The target was a MAE-28990/MAE-18760-like HEPN domain-containing protein from an unclassified Brevundimonas, possibly a single domain of it. The site was a largely helical surface that mixed hydrophobic and charged side chains.

Target sequence: MTSASPDLKDVMAAIGEVMLRWGFLESVMLDRLGNAGVELHATAPPIQQWRRACTGVGQPFALWLGEIEQAAAIRNLLAHGLCEVRSLPTPEVRCRQAGGESVTLSLQQLQDAAQTIDLLRCRLVGEPAWA

The binder was a 121-residue nanobody, numbered here sequentially rather than by an antibody scheme.

Starting sequence: QVQLVESGGGSVQAGGSLRLSCAASGVTLSDYNSGWFRQAPGKQREFVAAIESRSGNTYYADSVKGRFTITRDNAKNTMYLQMDSLKPEDTAVYYCNALRVDSSFRLLEYWGQGTQVTVSS

Predicted starting complex, target first:
Amino acid sequence: MTSASPDLKDVMAAIGEVMLRWGFLESVMLDRLGNAGVELHATAPPIQQWRRACTGVGQPFALWLGEIEQAAAIRNLLAHGLCEVRSLPTPEVRCRQAGGESVTLSLQQLQDAAQTIDLLRCRLVGEPAWA
Amino acid sequence: QVQLVESGGGSVQAGGSLRLSCAASGVTLSDYNSGWFRQAPGKQREFVAAIESRSGNTYYADSVKGRFTITRDNAKNTMYLQMDSLKPEDTAVYYCNALRVDSSFRLLEYWGQGTQVTVSS
Repeated sequence: MTSASPDLKDVMAAIGEVMLRWGFLESVMLDRLGNAGVELHATAPPIQQWRRACTGVGQPFALWLGEIEQAAAIRNLLAHGLCEVRSLPTPEVRCRQAGGESVTLSLQQLQDAAQTIDLLRCRLVGEPAWA
Repeated sequence: QVQLVESGGGSVQAGGSLRLSCAASGVTLSDYNSGWFRQAPGKQREFVAAIESRSGNTYYADSVKGRFTITRDNAKNTMYLQMDSLKPEDTAVYYCNALRVDSSFRLLEYWGQGTQVTVSS
């Protein structure tokens, strides 16, 4: 390894953190739906099931839907649009949006997204971070 | 600077009512998921009520449904919690909260300083 720091490994790790923490958030979404008695469907994405449940009157899991969807944008870019990962001149990824436009995400944005996803997960479960 | 300031707390007999206010400066509340949390002595902070920013829909903890009503006055940049049929177990410090994920994927969150609500038997 001879690249400047941060290097390509840091970018790959940040991508992995986003994906991993998104998986944890989805697991919590399914747990909350199940505990509320909502019928789960194994073939439907958890966020889709979450959206459908949010049409119910007084449903607390709708509280964070908008924030979860805003955070999901980066996961979707990485999962469906990733075109290039590089460490130089600065560590970043390039993704293509559905309309063909290119978006560049810095290492810092990836790290911030991973942290945001995990904080949203904590909000959904009422983790001790509130206490 | 962003500031959330609660007011309207106090002491009341069981069965009584109080109205809490949360005045915001430095942010537009309607852009945020905003709401109320409470913390009783020795307990974890718990969700009470919220207004979802995009839809304007309201959400309530099961323990307060039918007794508490959250509203927002966008012209005054102020959120309210009407608390009716109060019970001793509603005794807590009440905090207003605003939360949003921005276009850079950062979580922006603000808390008020809290206002005490005490409900006597």

Every structure and binding outcome described here was computed, and none was measured. Each design mutated the best binder so far, the incumbent, and was compared with it.

The first design combined Y59->M in CDR2 with L107->E in CDR3. Y59 had lain against target G58, Q59, A62 and L63, while L107 had touched target T116, L119 and L120 and made a backbone hydrogen bond to T116. Predicted binding was far weaker, with no reliable pose. A carboxylate among leucines may have been costly, though the two mutations could not be separated.

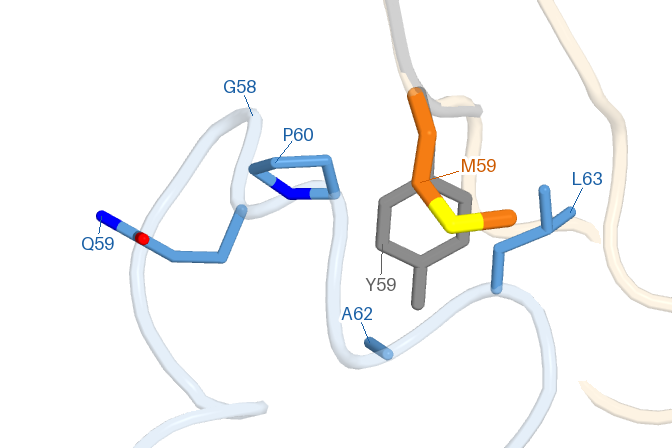
Y59->M overlaid on the incumbent's pose near target Q59, A62 and L63, with the old side chain gray, the new one orange and target residues blue. The close-ups each come from a single predicted structure, whose polar contacts are dashed; a bond that most other predictions lack is treated as absent in the text.

The next design paired N33->E in CDR1 with F105->N in CDR3. N33 had touched target W64 and hydrogen-bonded to E67 and the L63 backbone. F105 had rested on target I74 and A113, with a backbone hydrogen bond to T116. Predicted affinity decreased sharply, and the binder could not be placed with confidence. Repulsion from target E67 and loss of hydrophobic packing were both plausible causes.

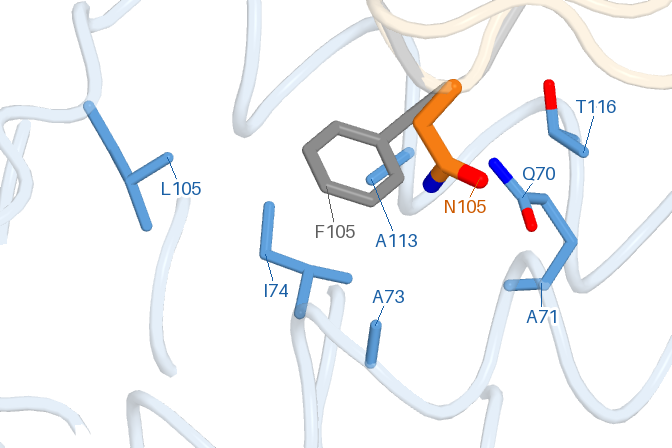
F105->N overlaid on the incumbent's pose near target I74, A113 and T116.

F105->W enlarged that same ring, while E109->K reversed a CDR3 charge that had formed a salt bridge with target R123. This was a much poorer predicted binder, lacking a dependable pose. Lysine would be expected to repel the arginine, and tryptophan may have been too bulky.

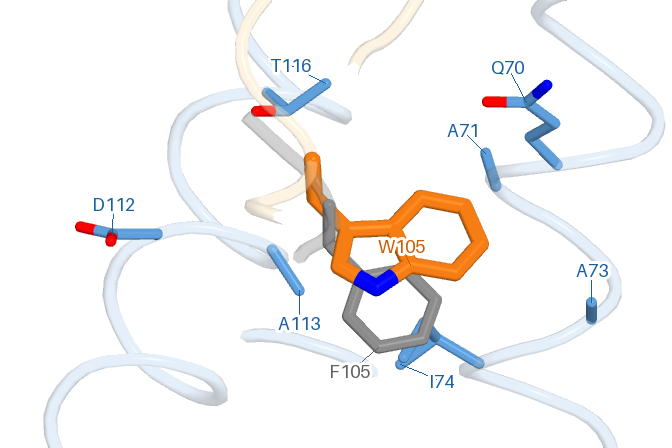
F105->W near target I74, A113 and T116.

L107->D and E109->D put aspartates where the binder had met the target's L119 and L120 patch and its R123, respectively. The design came out far behind in the prediction, and its placement was uncertain. Position 109 kept its charge, so an acid on the hydrophobic patch was the likelier problem.

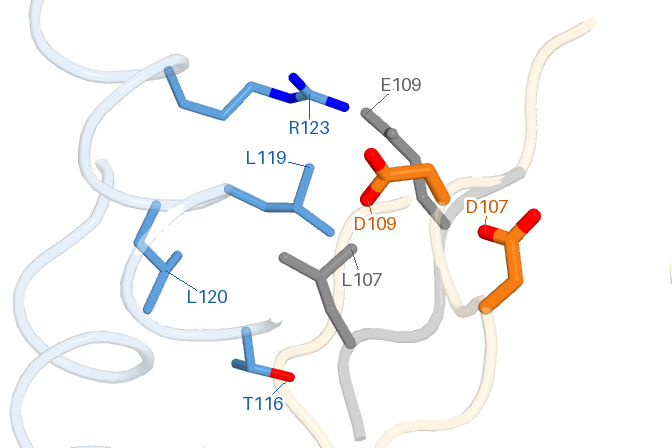
L107->D and E109->D overlaid on the incumbent's pose near target T116, L119, L120 and R123.

N33->T replaced the asparagine beside target L63, W64 and E67, and R106->K replaced a CDR3 arginine lying against target D112. Predicted affinity increased, making this the incumbent. T33 kept the hydrogen bond to E67 and packed against L63 instead of bonding to its backbone, while K106 still touched D112. Threonine's hydroxyl and methyl may have suited this mixed surface, but either mutation could have supplied the gain.

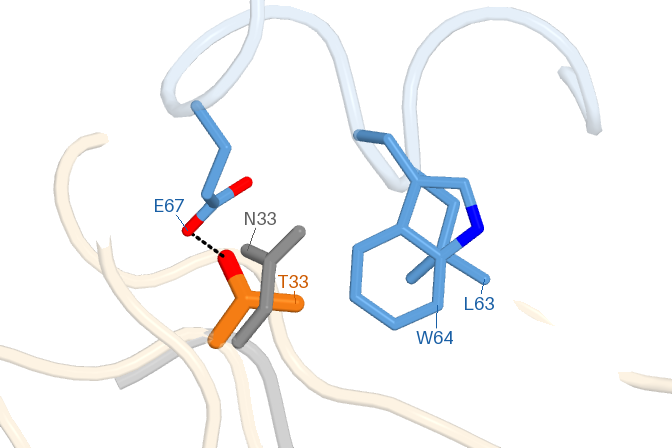
N33->T near target L63, W64 and E67.

D102->E and F105->P followed, both in CDR3. D102 had only grazed target Q70, whereas F105 now touched target A73, I74, L105 and A113 and retained its backbone bond to T116. Predicted binding was much weaker, and no credible pose emerged. Proline removes both the aromatic ring and the backbone NH, which made it the stronger suspect.

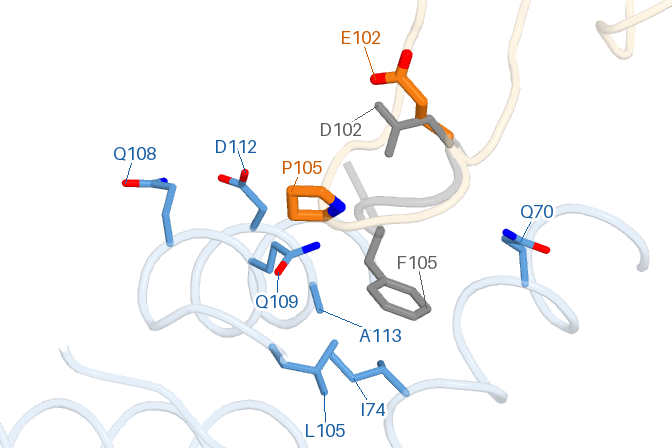
F105->P and D102->E overlaid on the incumbent's pose near target Q70, I74 and A113.

Y59->E exchanged the ring on target Q59, A62 and L63 for an acid, and R100->K altered a CDR3 residue that had scarcely reached target E67. Predicted affinity was essentially unchanged, and the incumbent stayed. Binder E59 touched only target Q59, and K100 remained marginal. The ring was apparently dispensable, which shifted suspicion for the first design toward L107->E.

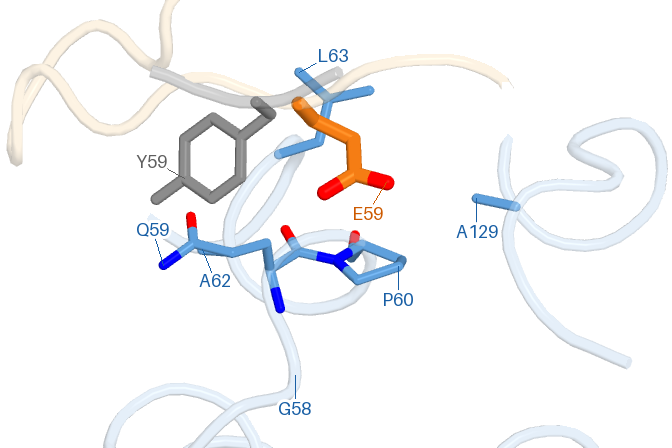
Y59->E near target Q59, A62 and L63.

T33->H came together with F105->I. T33 had touched target L63 and bonded to E67, and F105 had covered the patch around target I74. The result was a far poorer predicted binder without a trustworthy pose. Histidine may have crowded its site, or branched isoleucine may have fitted less well than a flat ring.

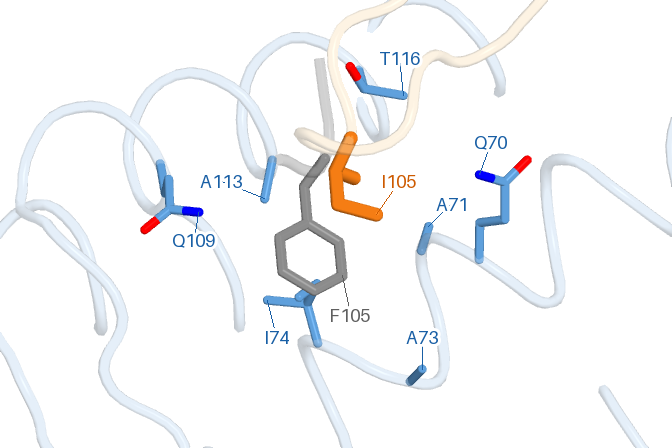
F105->I near target A73, I74 and A113.

Y59->F, made alone, removed just the hydroxyl from the ring on target Q59, A62 and L63. This design came out ahead in the prediction and became the incumbent. F59 kept those contacts and reached target P60. Elsewhere, the binder's D102 gained a backbone hydrogen bond to target Q70, and its E52 lay near the like-charged target E67. The less polar ring may have settled better on this mostly nonpolar patch.

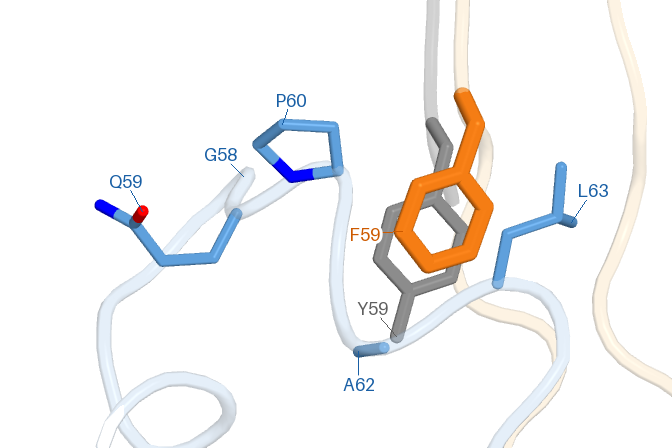
Y59->F near target Q59, P60, A62 and L63.

T33->Y, also alone, replaced a threonine that now touched target W64 and hydrogen-bonded to E67. Predicted affinity decreased steeply. Y33 lay against target L63, W64 and E67 but lacked the hydrogen bond. Binder A50 lost its contact with L63, D102 lost its bond to Q70, and E52 was no longer close to E67. The large ring probably pushed the surfaces out of register.

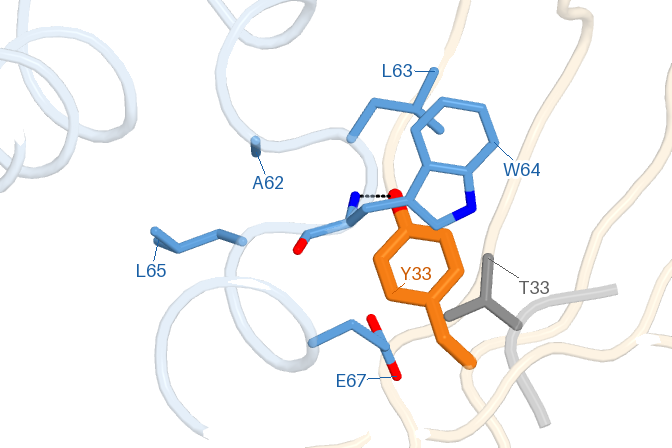
T33->Y near target L63, W64 and E67.

N97->Y and D102->N changed two CDR3 residues, the first barely in reach of target R123 and the second making a backbone bond to Q70. Predicted binding was weaker. Y97 only brushed target W64, and N102 kept the bond. In the binder, F47 gained contact with target W130 while A50 lost L63. Added bulk may have shifted the binder, though the contacts gave no clear explanation.

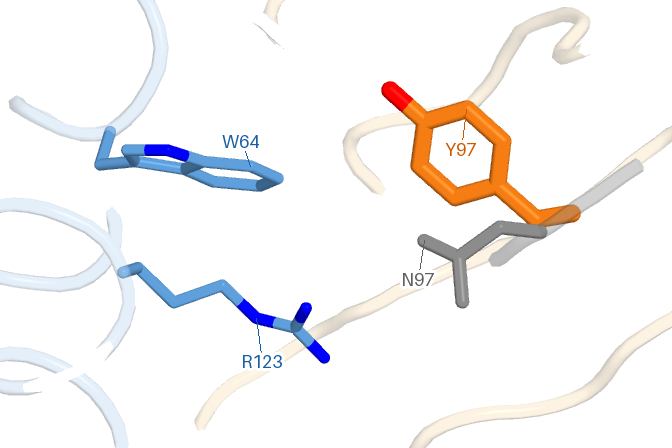
N97->Y near target W64 and R123.

L107->V and E109->D shortened the side chains that had met target T116, L119 and L120 and formed the salt bridge with R123. The design was a better predicted binder and took over as incumbent. V107 gave up L120 but kept L119, T116 and the backbone bond. D109 retained the salt bridge and touched L119, and R123 gained packing from binder F37 and a hydrogen bond from N97. Shorter side chains of the same character perhaps allowed a closer approach. Since E109->D had also accompanied L107->D, the contrast implicated the acid at 107 in that earlier loss, although the backgrounds differed.

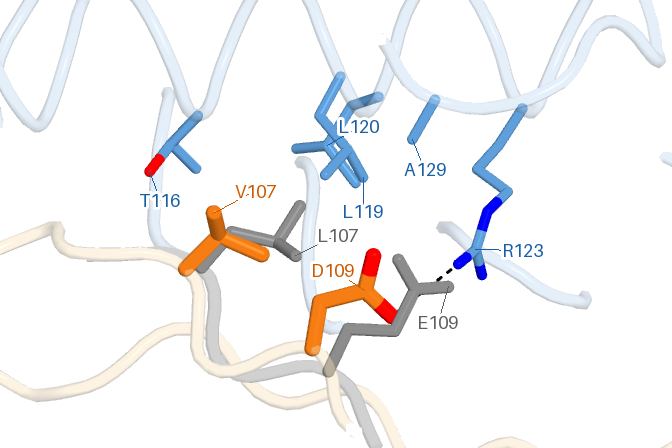
L107->V and E109->D near target T116, L119, L120 and R123.

V101->N and K106->Y were next, both in CDR3. V101 had nestled among target E67, Q70 and T116, and K106 had lain against D112. The design fell far behind in the prediction, with no convincing pose. Losing valine's nonpolar packing or the positive charge beside D112 could each have been responsible.

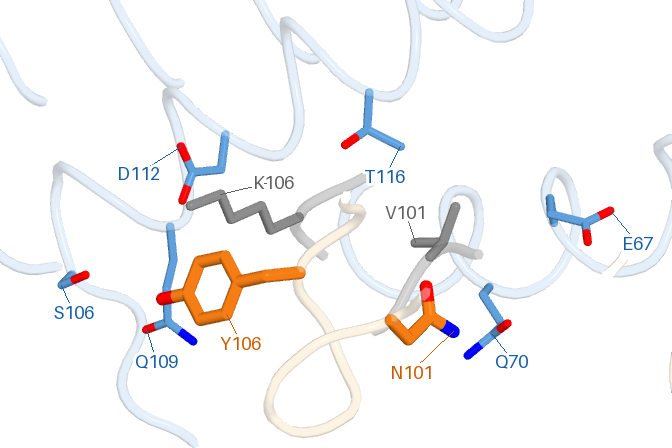
V101->N and K106->Y overlaid on the incumbent's pose near target E67, Q70, D112 and T116.

In CDR2, E52->K reversed a charge that had sat on target L63 close to E67, and F59->Y restored the hydroxyl to the ring on target Q59, A62 and L63. Predicted affinity decreased. K52 nevertheless formed a salt bridge with E67 and a hydrogen bond to the L63 backbone, and Y59 kept the ring's contacts. These contacts did not explain the decline. The reversion undid an earlier gain and may have been the cause, leaving the value of K52 unknown.

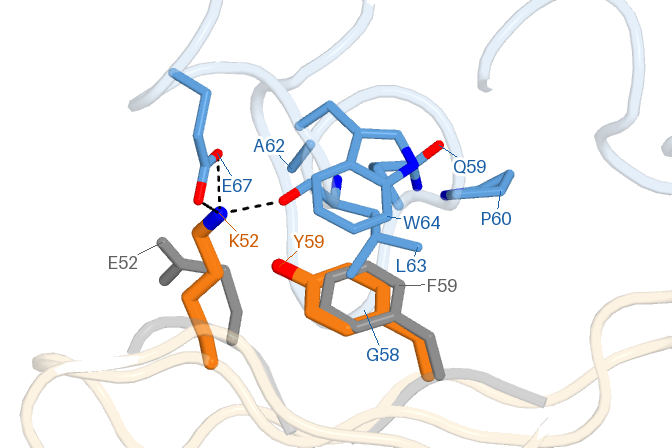
F59->Y and E52->K near target Q59, A62, L63 and E67.

S104->F replaced a CDR3 serine that had hardly touched target Q109. Predicted binding held about level, so the incumbent remained. F104 packed against Q109 and binder F59 regained target P60, but covering a polar side chain at the rim apparently added little.

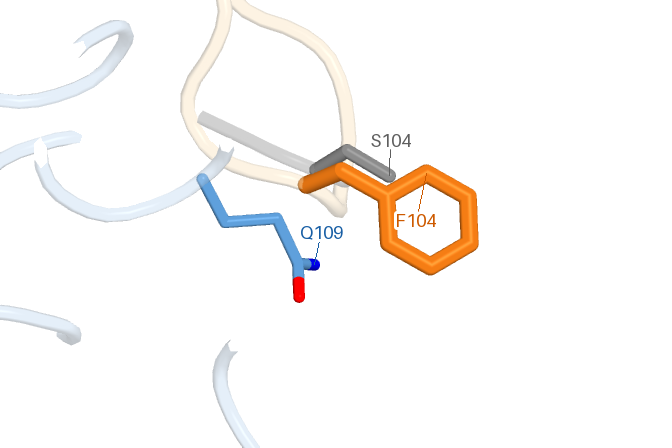
S104->F near target Q109.

The best design overall carried N33->T, Y59->F, R106->K, L107->V and E109->D. Its predicted binding was far stronger than that of the starting nanobody, and its interface was modelled with confidence.

Final sequence: QVQLVESGGGSVQAGGSLRLSCAASGVTLSDYTSGWFRQAPGKQREFVAAIESRSGNTFYADSVKGRFTITRDNAKNTMYLQMDSLKPEDTAVYYCNALRVDSSFKVLDYWGQGTQVTVSS

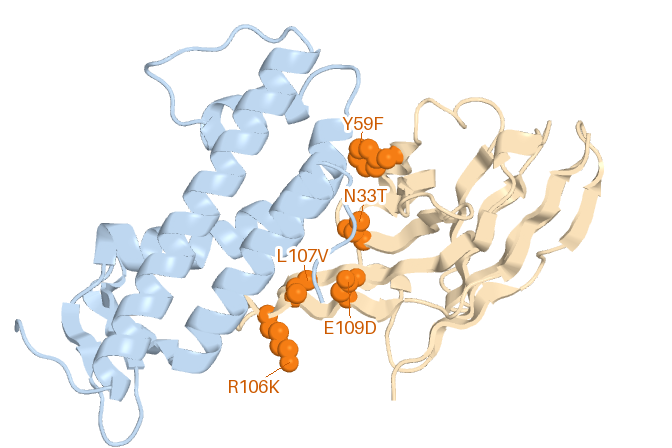
The final complex, with the target pale blue, the binder pale orange and the side chains that differ from the start as orange spheres.

The predictions favored a binder that covered the target's hydrophobic patches with closely fitting side chains and met the charges beside them. Around target L63, W64 and E67, they favored a small hydrogen-bonding residue at binder position 33 and phenylalanine over tyrosine at 59, supported by binder F47, A50 and L99. Across the target's Q70, I74, A113 and T116, the best designs kept V101 and F105. Every design that replaced F105 fared far worse, although each carried a second mutation. The favored arrangement also had a positive residue at binder 106 beside target D112, a compact hydrophobic one at 107 on target T116 and L119, and a short acid at 109 paired with target R123.

The predictions argued most directly against a large ring at binder position 33. Paired mutations also warned against acids at 33 or 107, a positive charge at 109 and a polar residue at 101. Extra contacts alone did not reliably improve predicted binding, and the gains came from conservative mutations that preserved the main hydrogen bonds and the salt bridge.